# Nanobody edits at the edge of a TOBE domain

An arginine on one of the target's strands marks this site, its long, positively charged side chain lying near acidic residues and a patch of glycine, valine and alanine. The target is a TOBE domain-containing protein from Streptomyces, possibly just one domain of it, and the binder is a 119-residue nanobody. Every structure and binding effect here is a computer prediction, not a measurement.

Target sequence: MDPWLASFVGDAVFVPGTADKDVATTALGRIPLAAAPAGRREGLVFLRPEQLRLAEPDGADAEGVVTDVRFFGHDALVTVAVAGLDEPVDIRTAAPLRVEPGRRVGVRLTGEATLHPGTA

Starting nanobody: QVQLVESGGGLVQAGGSLRLSCTASGRTSSIFSMAWFRQAPGKEREFLATVIWSTGNTYYMDSVKGRFTISRDKGKNTVYLQMDSLKPEDTAVYYCTANLRDDYYTTYWGQGTQVTVSS

Numbering is sequential along each chain and follows no antibody scheme. In the starting model, the binder's CDR1 and CDR2 face the target patch around Val65 and Ala83, CDR3 runs alongside target Arg104, and framework Phe37 and Phe47 meet target Gly102. Each mutant is made from, and compared with, the reference: the best design so far.

## 1. F32L

For the F32L mutant, we'd expect binding to be far weaker than the reference's. Binder Phe32, in CDR1, lies against target Glu63, Gly64, Val65, Ala83 and Arg104. With leucine, the complex has no reliable modelled arrangement. Leucine is hydrophobic too, but probably cannot cover this stretch as a flat ring does.

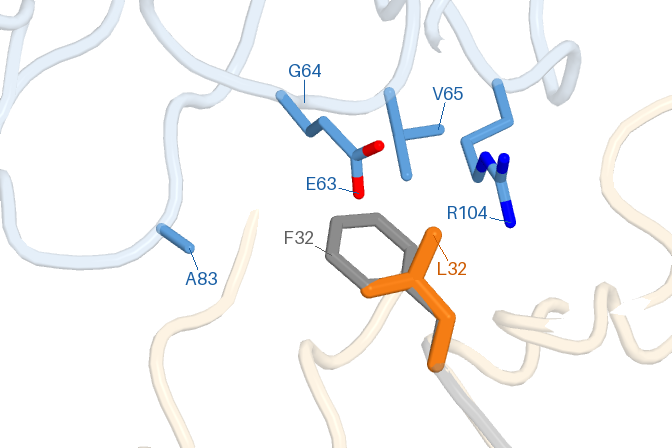
F32L laid onto the earlier pose near target Glu63, Gly64, Val65, Ala83 and Arg104, with the old side chain gray, the new one orange and target residues blue. The close-ups each come from a single predicted structure, whose polar contacts are dashed; only those that persist from model to model count as bonds in the text.

## 2. I52L

Our calculations indicate that I52L disfavors complex formation. Binder Ile52, in CDR2, rests against target Ala83, whereas the leucine mutant cannot be placed with confidence. The two side chains are isomers, so the position seems sensitive to shape as well as hydrophobicity.

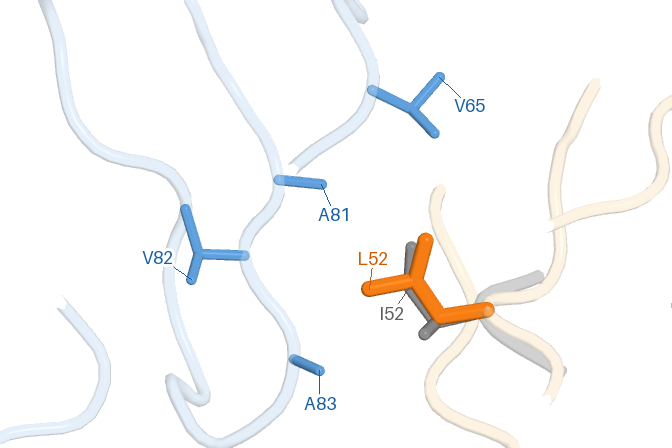
I52L with target Val65, Ala81, Val82 and Ala83.

## 3. S33G

The S33G mutant is predicted to bind much worse. Binder Ser33, in CDR1, only grazes target Val65, and with glycine the binding mode becomes uncertain. So light a contact does not explain the loss. Glycine may loosen the backbone next to binder Phe32.

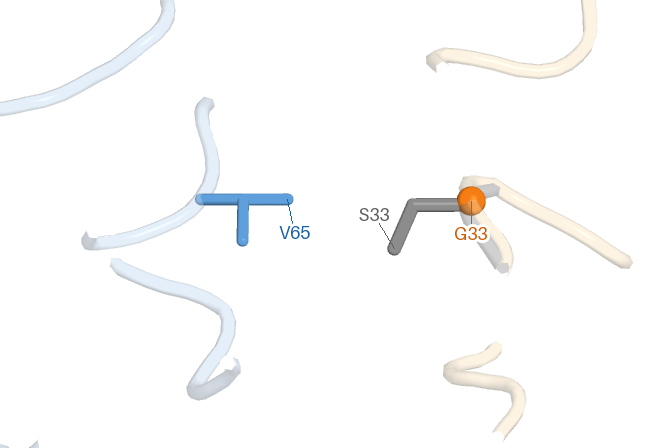
S33G laid onto the earlier pose beside target Val65.

## 4. D102A

We'd expect D102A to bind more weakly than the reference. Binder Asp102, in CDR3, just brushes target Arg104, and alanine makes no lasting contact. Binder Arg101 now sits close to the like-charged target Arg104, while binder Phe32 loses target Ala83 and binder Asn99 stops leaning on Arg104. The aspartate's negative charge may help the two arginines tolerate each other.

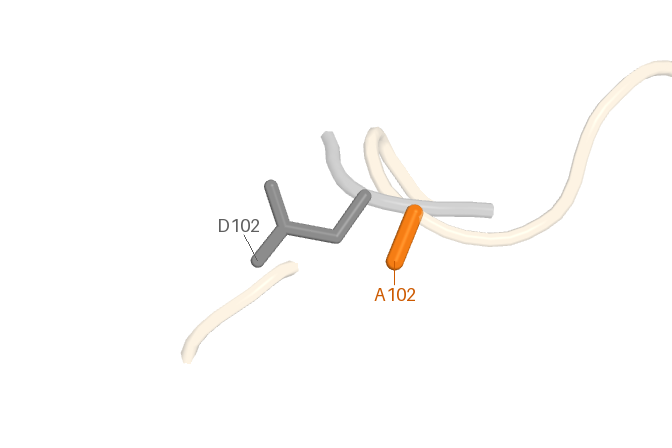
D102A, with no target residue near enough to be drawn.

## 5. F32K

By our calculations, F32K strongly disfavors complex formation. The ring's contacts with target Glu63 through Val65, Ala83 and Arg104 give way to an unsettled model. Lysine could in principle pair with Glu63, but it probably covers the nonpolar surface poorly, and it brings positive charge toward Arg104.

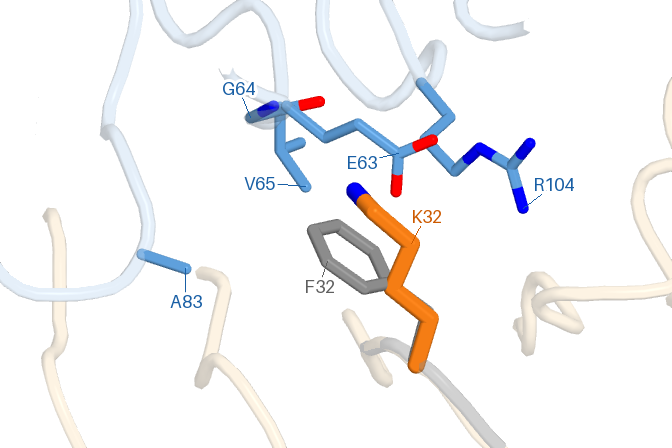
F32K laid onto the earlier pose near target Glu63, Gly64, Val65, Ala83 and Arg104.

## 6. F32V

The F32V mutant binds far worse in the prediction. Again no dependable complex emerges once the ring is gone. Valine is presumably too short to reach from target Ala83 across to Arg104.

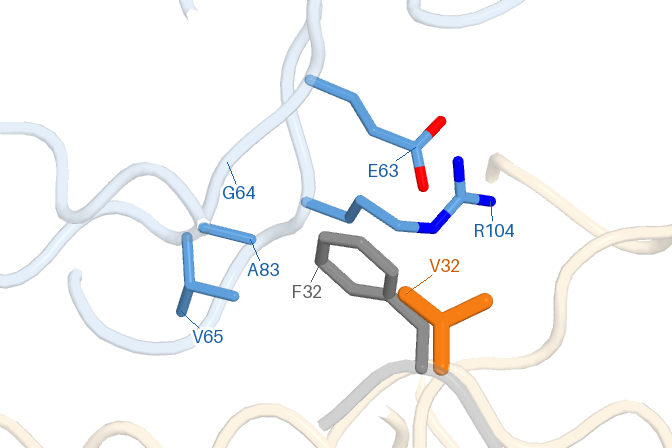
F32V with target Glu63, Gly64, Val65, Ala83 and Arg104.

## 7. Y104S

For Y104S, we'd expect stronger binding than the reference's. Binder Tyr104, in CDR3, lies against target Pro57, Asp58 and Arg104. Serine keeps the Pro57 contact and forms hydrogen bonds to both Asp58 and Arg104. A small hydroxyl side chain, able to donate and accept, seems to suit this charged corner better than a bulky ring. Y104S enters the reference.

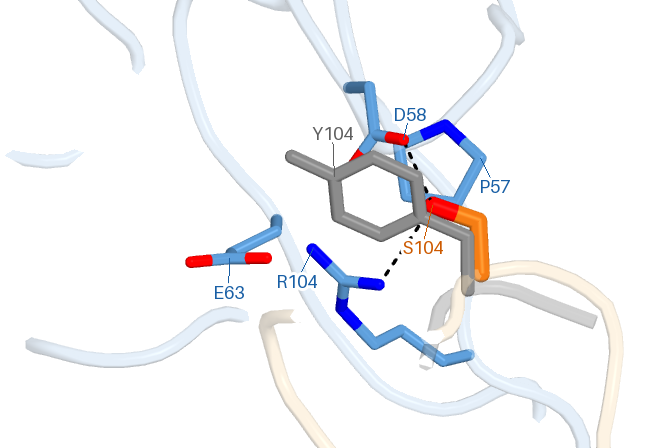
Y104S with target Pro57, Asp58, Glu63 and Arg104.

## 8. T50I

The calculations show T50I heavily disfavoring the complex. Binder Thr50, in CDR2, touches target Val65, but the isoleucine mutant finds no convincing placement. Although valine looks a natural partner for isoleucine, there may be no room for a larger residue, or the threonine hydroxyl may matter.

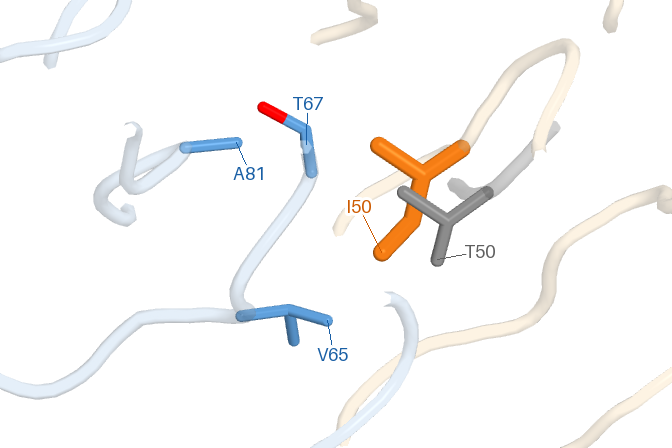
T50I with target Val65, Thr67 and Ala81.

## 9. I52V

The I52V mutant is modelled as a much worse binder. Isoleucine reaches target Ala83, whereas valine, one carbon shorter, leaves the docking in doubt. Shrinking this side chain probably leaves the target's hydrophobic patch underfilled.

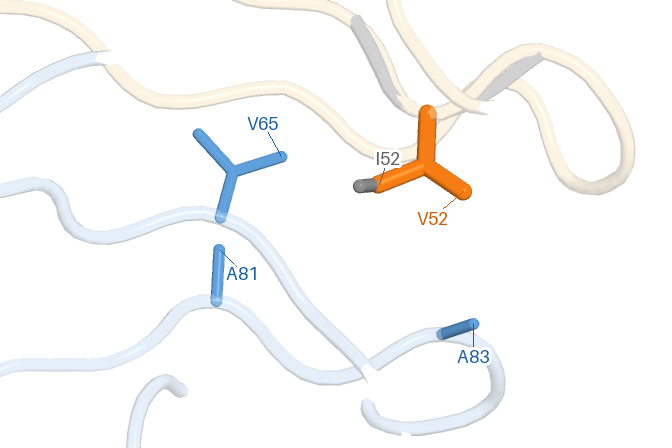
I52V laid onto the earlier pose near target Val65, Ala81 and Ala83.

## 10. T50Y

With T50Y, we'd expect binding far weaker than the reference's. Threonine's contact with target Val65 is replaced by no trustworthy arrangement. Tyrosine offers a hydroxyl but is much bigger, so crowding is the simplest inference that covers both edits at binder position 50.

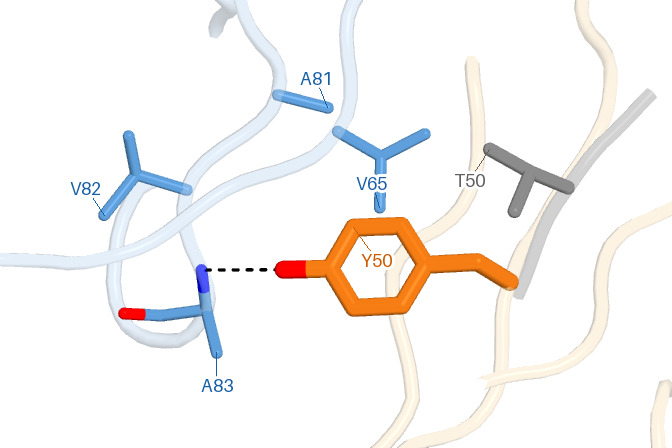
T50Y with target Val65, Ala81, Val82 and Ala83.

## 11. I52F

Our calculations indicate that I52F favors complex formation. Where isoleucine meets only target Ala83, phenylalanine spreads over Gly64, Val65, Ala81, Val82 and Ala83. These small, nonpolar residues plausibly offer a shelf that a ring fills better than isoleucine, leucine or valine. The gain comes even though binder Phe32 and Thr50 lose touch with Val65, and binder Tyr59 loses its hydrogen bond to the target's Leu85 backbone. The reference now carries Y104S and I52F.

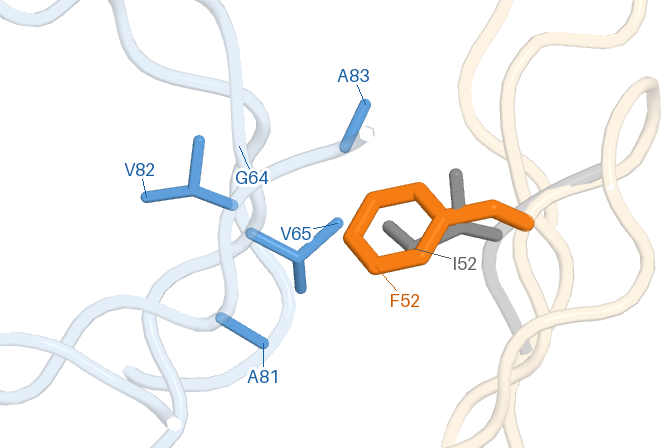
I52F with target Gly64, Val65, Ala81, Val82 and Ala83.

## 12. Y105F

The Y105F mutant is predicted to bind about as well as the reference. Binder Tyr105, in CDR3, hydrogen-bonds to target Glu56 in the starting model, but by now only skims Glu56 and Arg103. Phenylalanine has no persistent contact, suggesting that the hydroxyl contributes little here. Tyr105 stays.

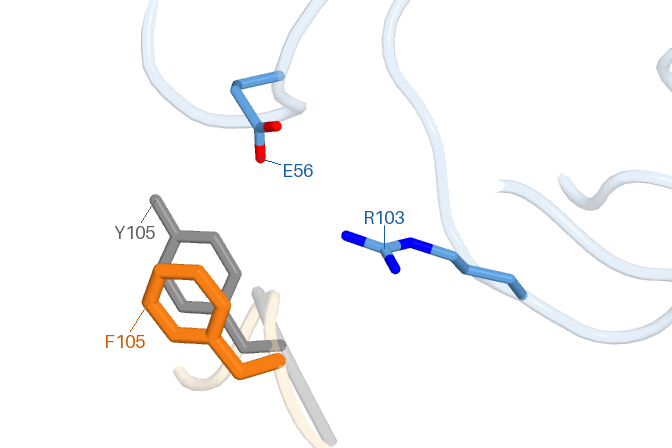
Y105F with target Glu56 and Arg103.

## 13. F32Y

We'd expect the F32Y mutant to bind less tightly than the reference. Tyrosine keeps phenylalanine's current contacts with target Glu63, Gly64 and Arg104, and adds hydrogen bonds to the backbone of Glu63 and Gly64. The contacts alone do not account for the decline. Perhaps the new bonds fail to repay the cost of stripping water from the hydroxyl.

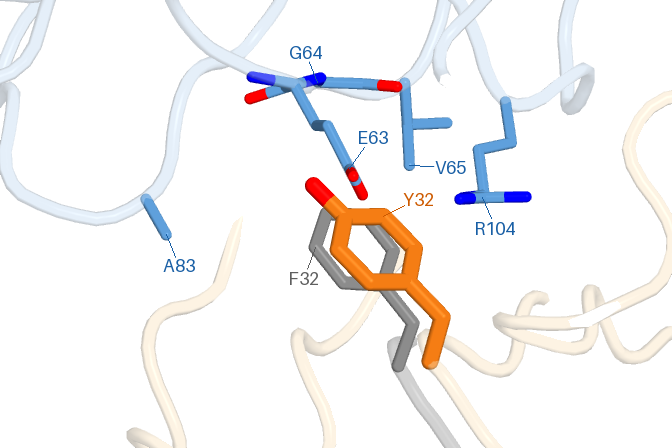
F32Y with target Glu63, Gly64, Val65, Ala83 and Arg104.

## 14. R101K

In our calculations, R101K is roughly neutral toward complex formation. Binder Arg101, in CDR3, forms a salt bridge with target Glu63 in this reference, and a hydrogen bond from its own backbone to target Arg104. Lysine drops the bridge and keeps the backbone bond, so the bridge appears dispensable. Arg101 stays.

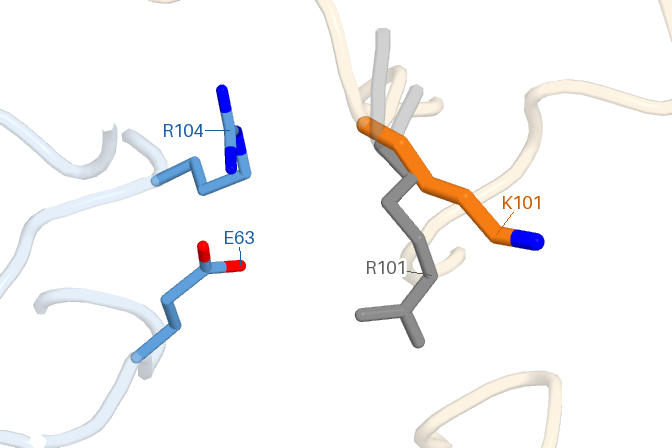
R101K with target Glu63 and Arg104.

## 15. F52Y

The F52Y mutant is computed to bind far worse. Phenylalanine covers the target's Gly64, Val65 and Ala81 through Ala83, but adding a hydroxyl leaves no well-defined complex. The shelf probably lacks the room or a polar partner for it.

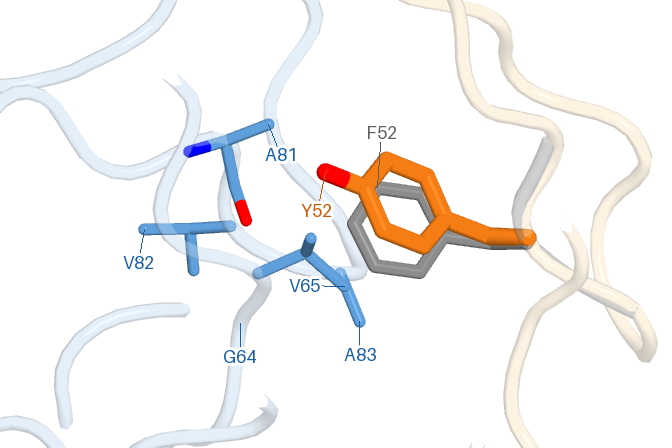
F52Y laid onto the earlier pose near target Gly64, Val65, Ala81, Val82 and Ala83.

## 16. T55Y

For T55Y, we'd expect tighter binding than the reference's. Binder Thr55, in CDR2, makes no consistent contact, while tyrosine reaches the target loop at Ala83 and Gly84. Glycine leaves the backbone exposed to a flat ring, which likely extends the covered surface beside binder Phe52. T55Y joins Y104S and I52F in the reference.

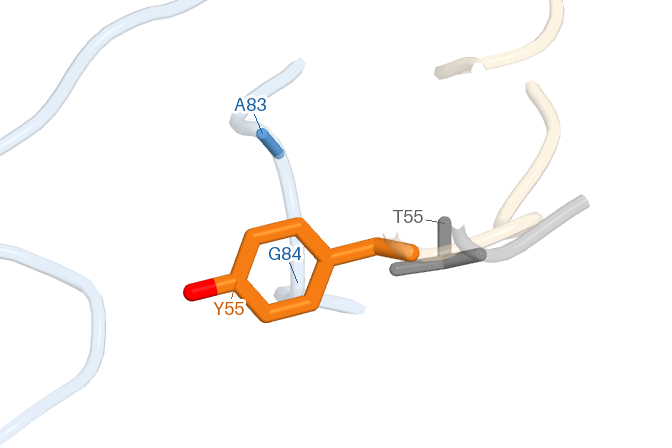
T55Y with target Ala83 and Gly84.

## 17. F32L

Our calculations indicate that F32L disfavors complex formation in this background too. Phenylalanine touches target Glu63, Gly64, Ala83 and Arg104, whereas leucine retains only Glu63 and Arg104. Binder Phe37 also loses target Pro101. The penalty is milder than in the first mutant, possibly because the accumulated edits hold the complex in place.

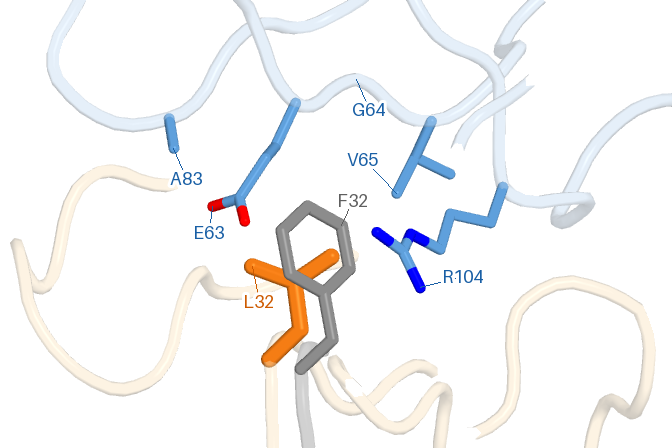
F32L with target Glu63, Gly64, Val65, Ala83 and Arg104.

## 18. S33F

The S33F mutant is predicted to bind worse. Serine hardly meets target Val65, while phenylalanine presses against Val65 and Arg104. Binder Met61 gains target Pro101, and binder Tyr105 gains target Pro57 and Asp58. However, binder Phe32 and Phe52 both lose target Gly64, and binder Phe37 loses Pro101. The new ring seems to wedge well-placed neighbors away from the surface.

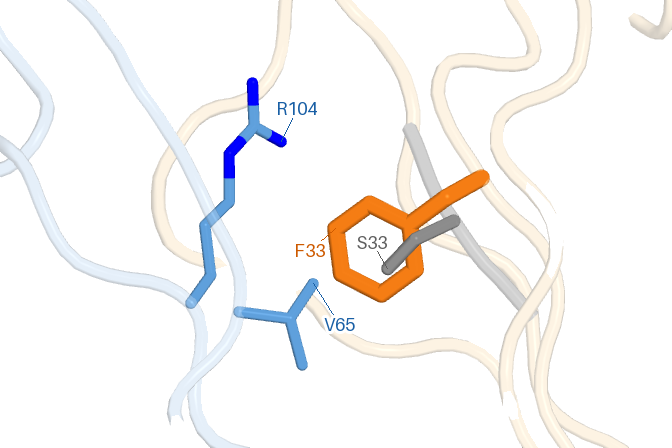
S33F with target Val65 and Arg104.

## 19. R101Q

For R101Q, we'd expect binding on par with the reference's. Here binder Arg101 shows only its backbone hydrogen bond to target Arg104, and glutamine preserves it. Together with the lysine result, this suggests that the main chain matters more than the charge. The edit is not carried forward.

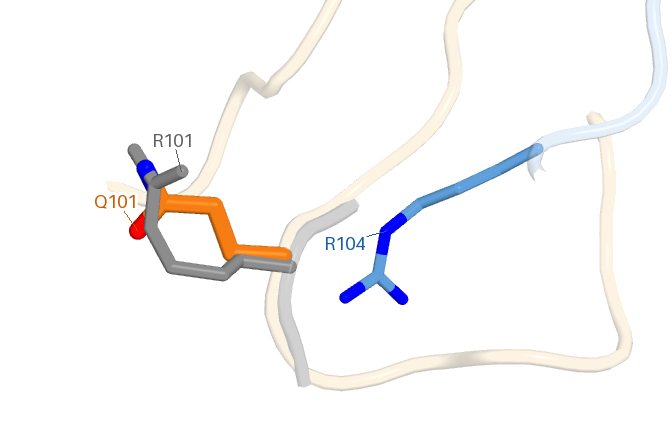
R101Q with target Arg104.

## What the predictions favor

The best design combines I52F, T55Y and Y104S. It is predicted to bind far better than the starting nanobody, with a confidently modelled interface.

Final nanobody: QVQLVESGGGLVQAGGSLRLSCTASGRTSSIFSMAWFRQAPGKEREFLATVFWSYGNTYYMDSVKGRFTISRDKGKNTVYLQMDSLKPEDTAVYYCTANLRDDSYTTYWGQGTQVTVSS

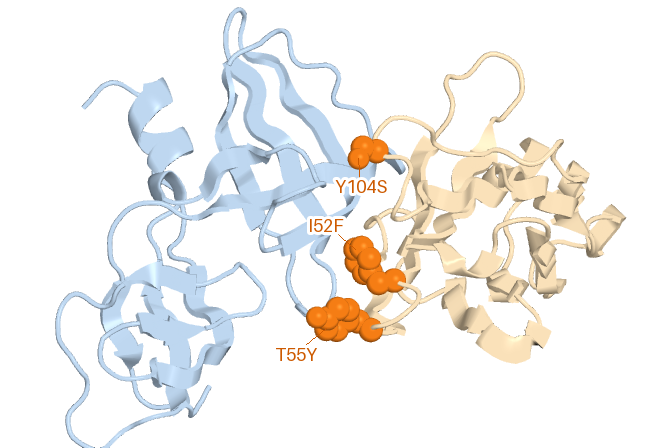
The whole final complex, with the target pale blue, the binder pale orange and side chains that differ from the start as orange spheres.

The predictions favor flat rings over the target's small nonpolar residues. Phenylalanine at binder position 32 spans target Glu63, Gly64, Ala83 and Arg104, another at 52 covers the shelf around Val65 and Ala81 through Ala83, and tyrosine at 55 extends onto Gly84. Binder Phe37, Phe47 and Tyr59 flank this core, and Asn57 bonds to the target backbone at Val82, Gly84 and Leu85, though none of these four is tested by an edit.

Around target Arg104, the models favor hydrogen bonds from the backbone of binder residues 100 and 101 and from a serine at 104, which also engages target Asp58. Aspartate is preferred over alanine at binder position 102, while 101 accepts lysine or glutamine and 105 accepts phenylalanine.

The edits to avoid are aliphatic or hydroxyl-bearing replacements for the phenylalanines at binder positions 32 and 52, lysine at 32, extra bulk at 50, and either glycine or a large ring in place of Ser33.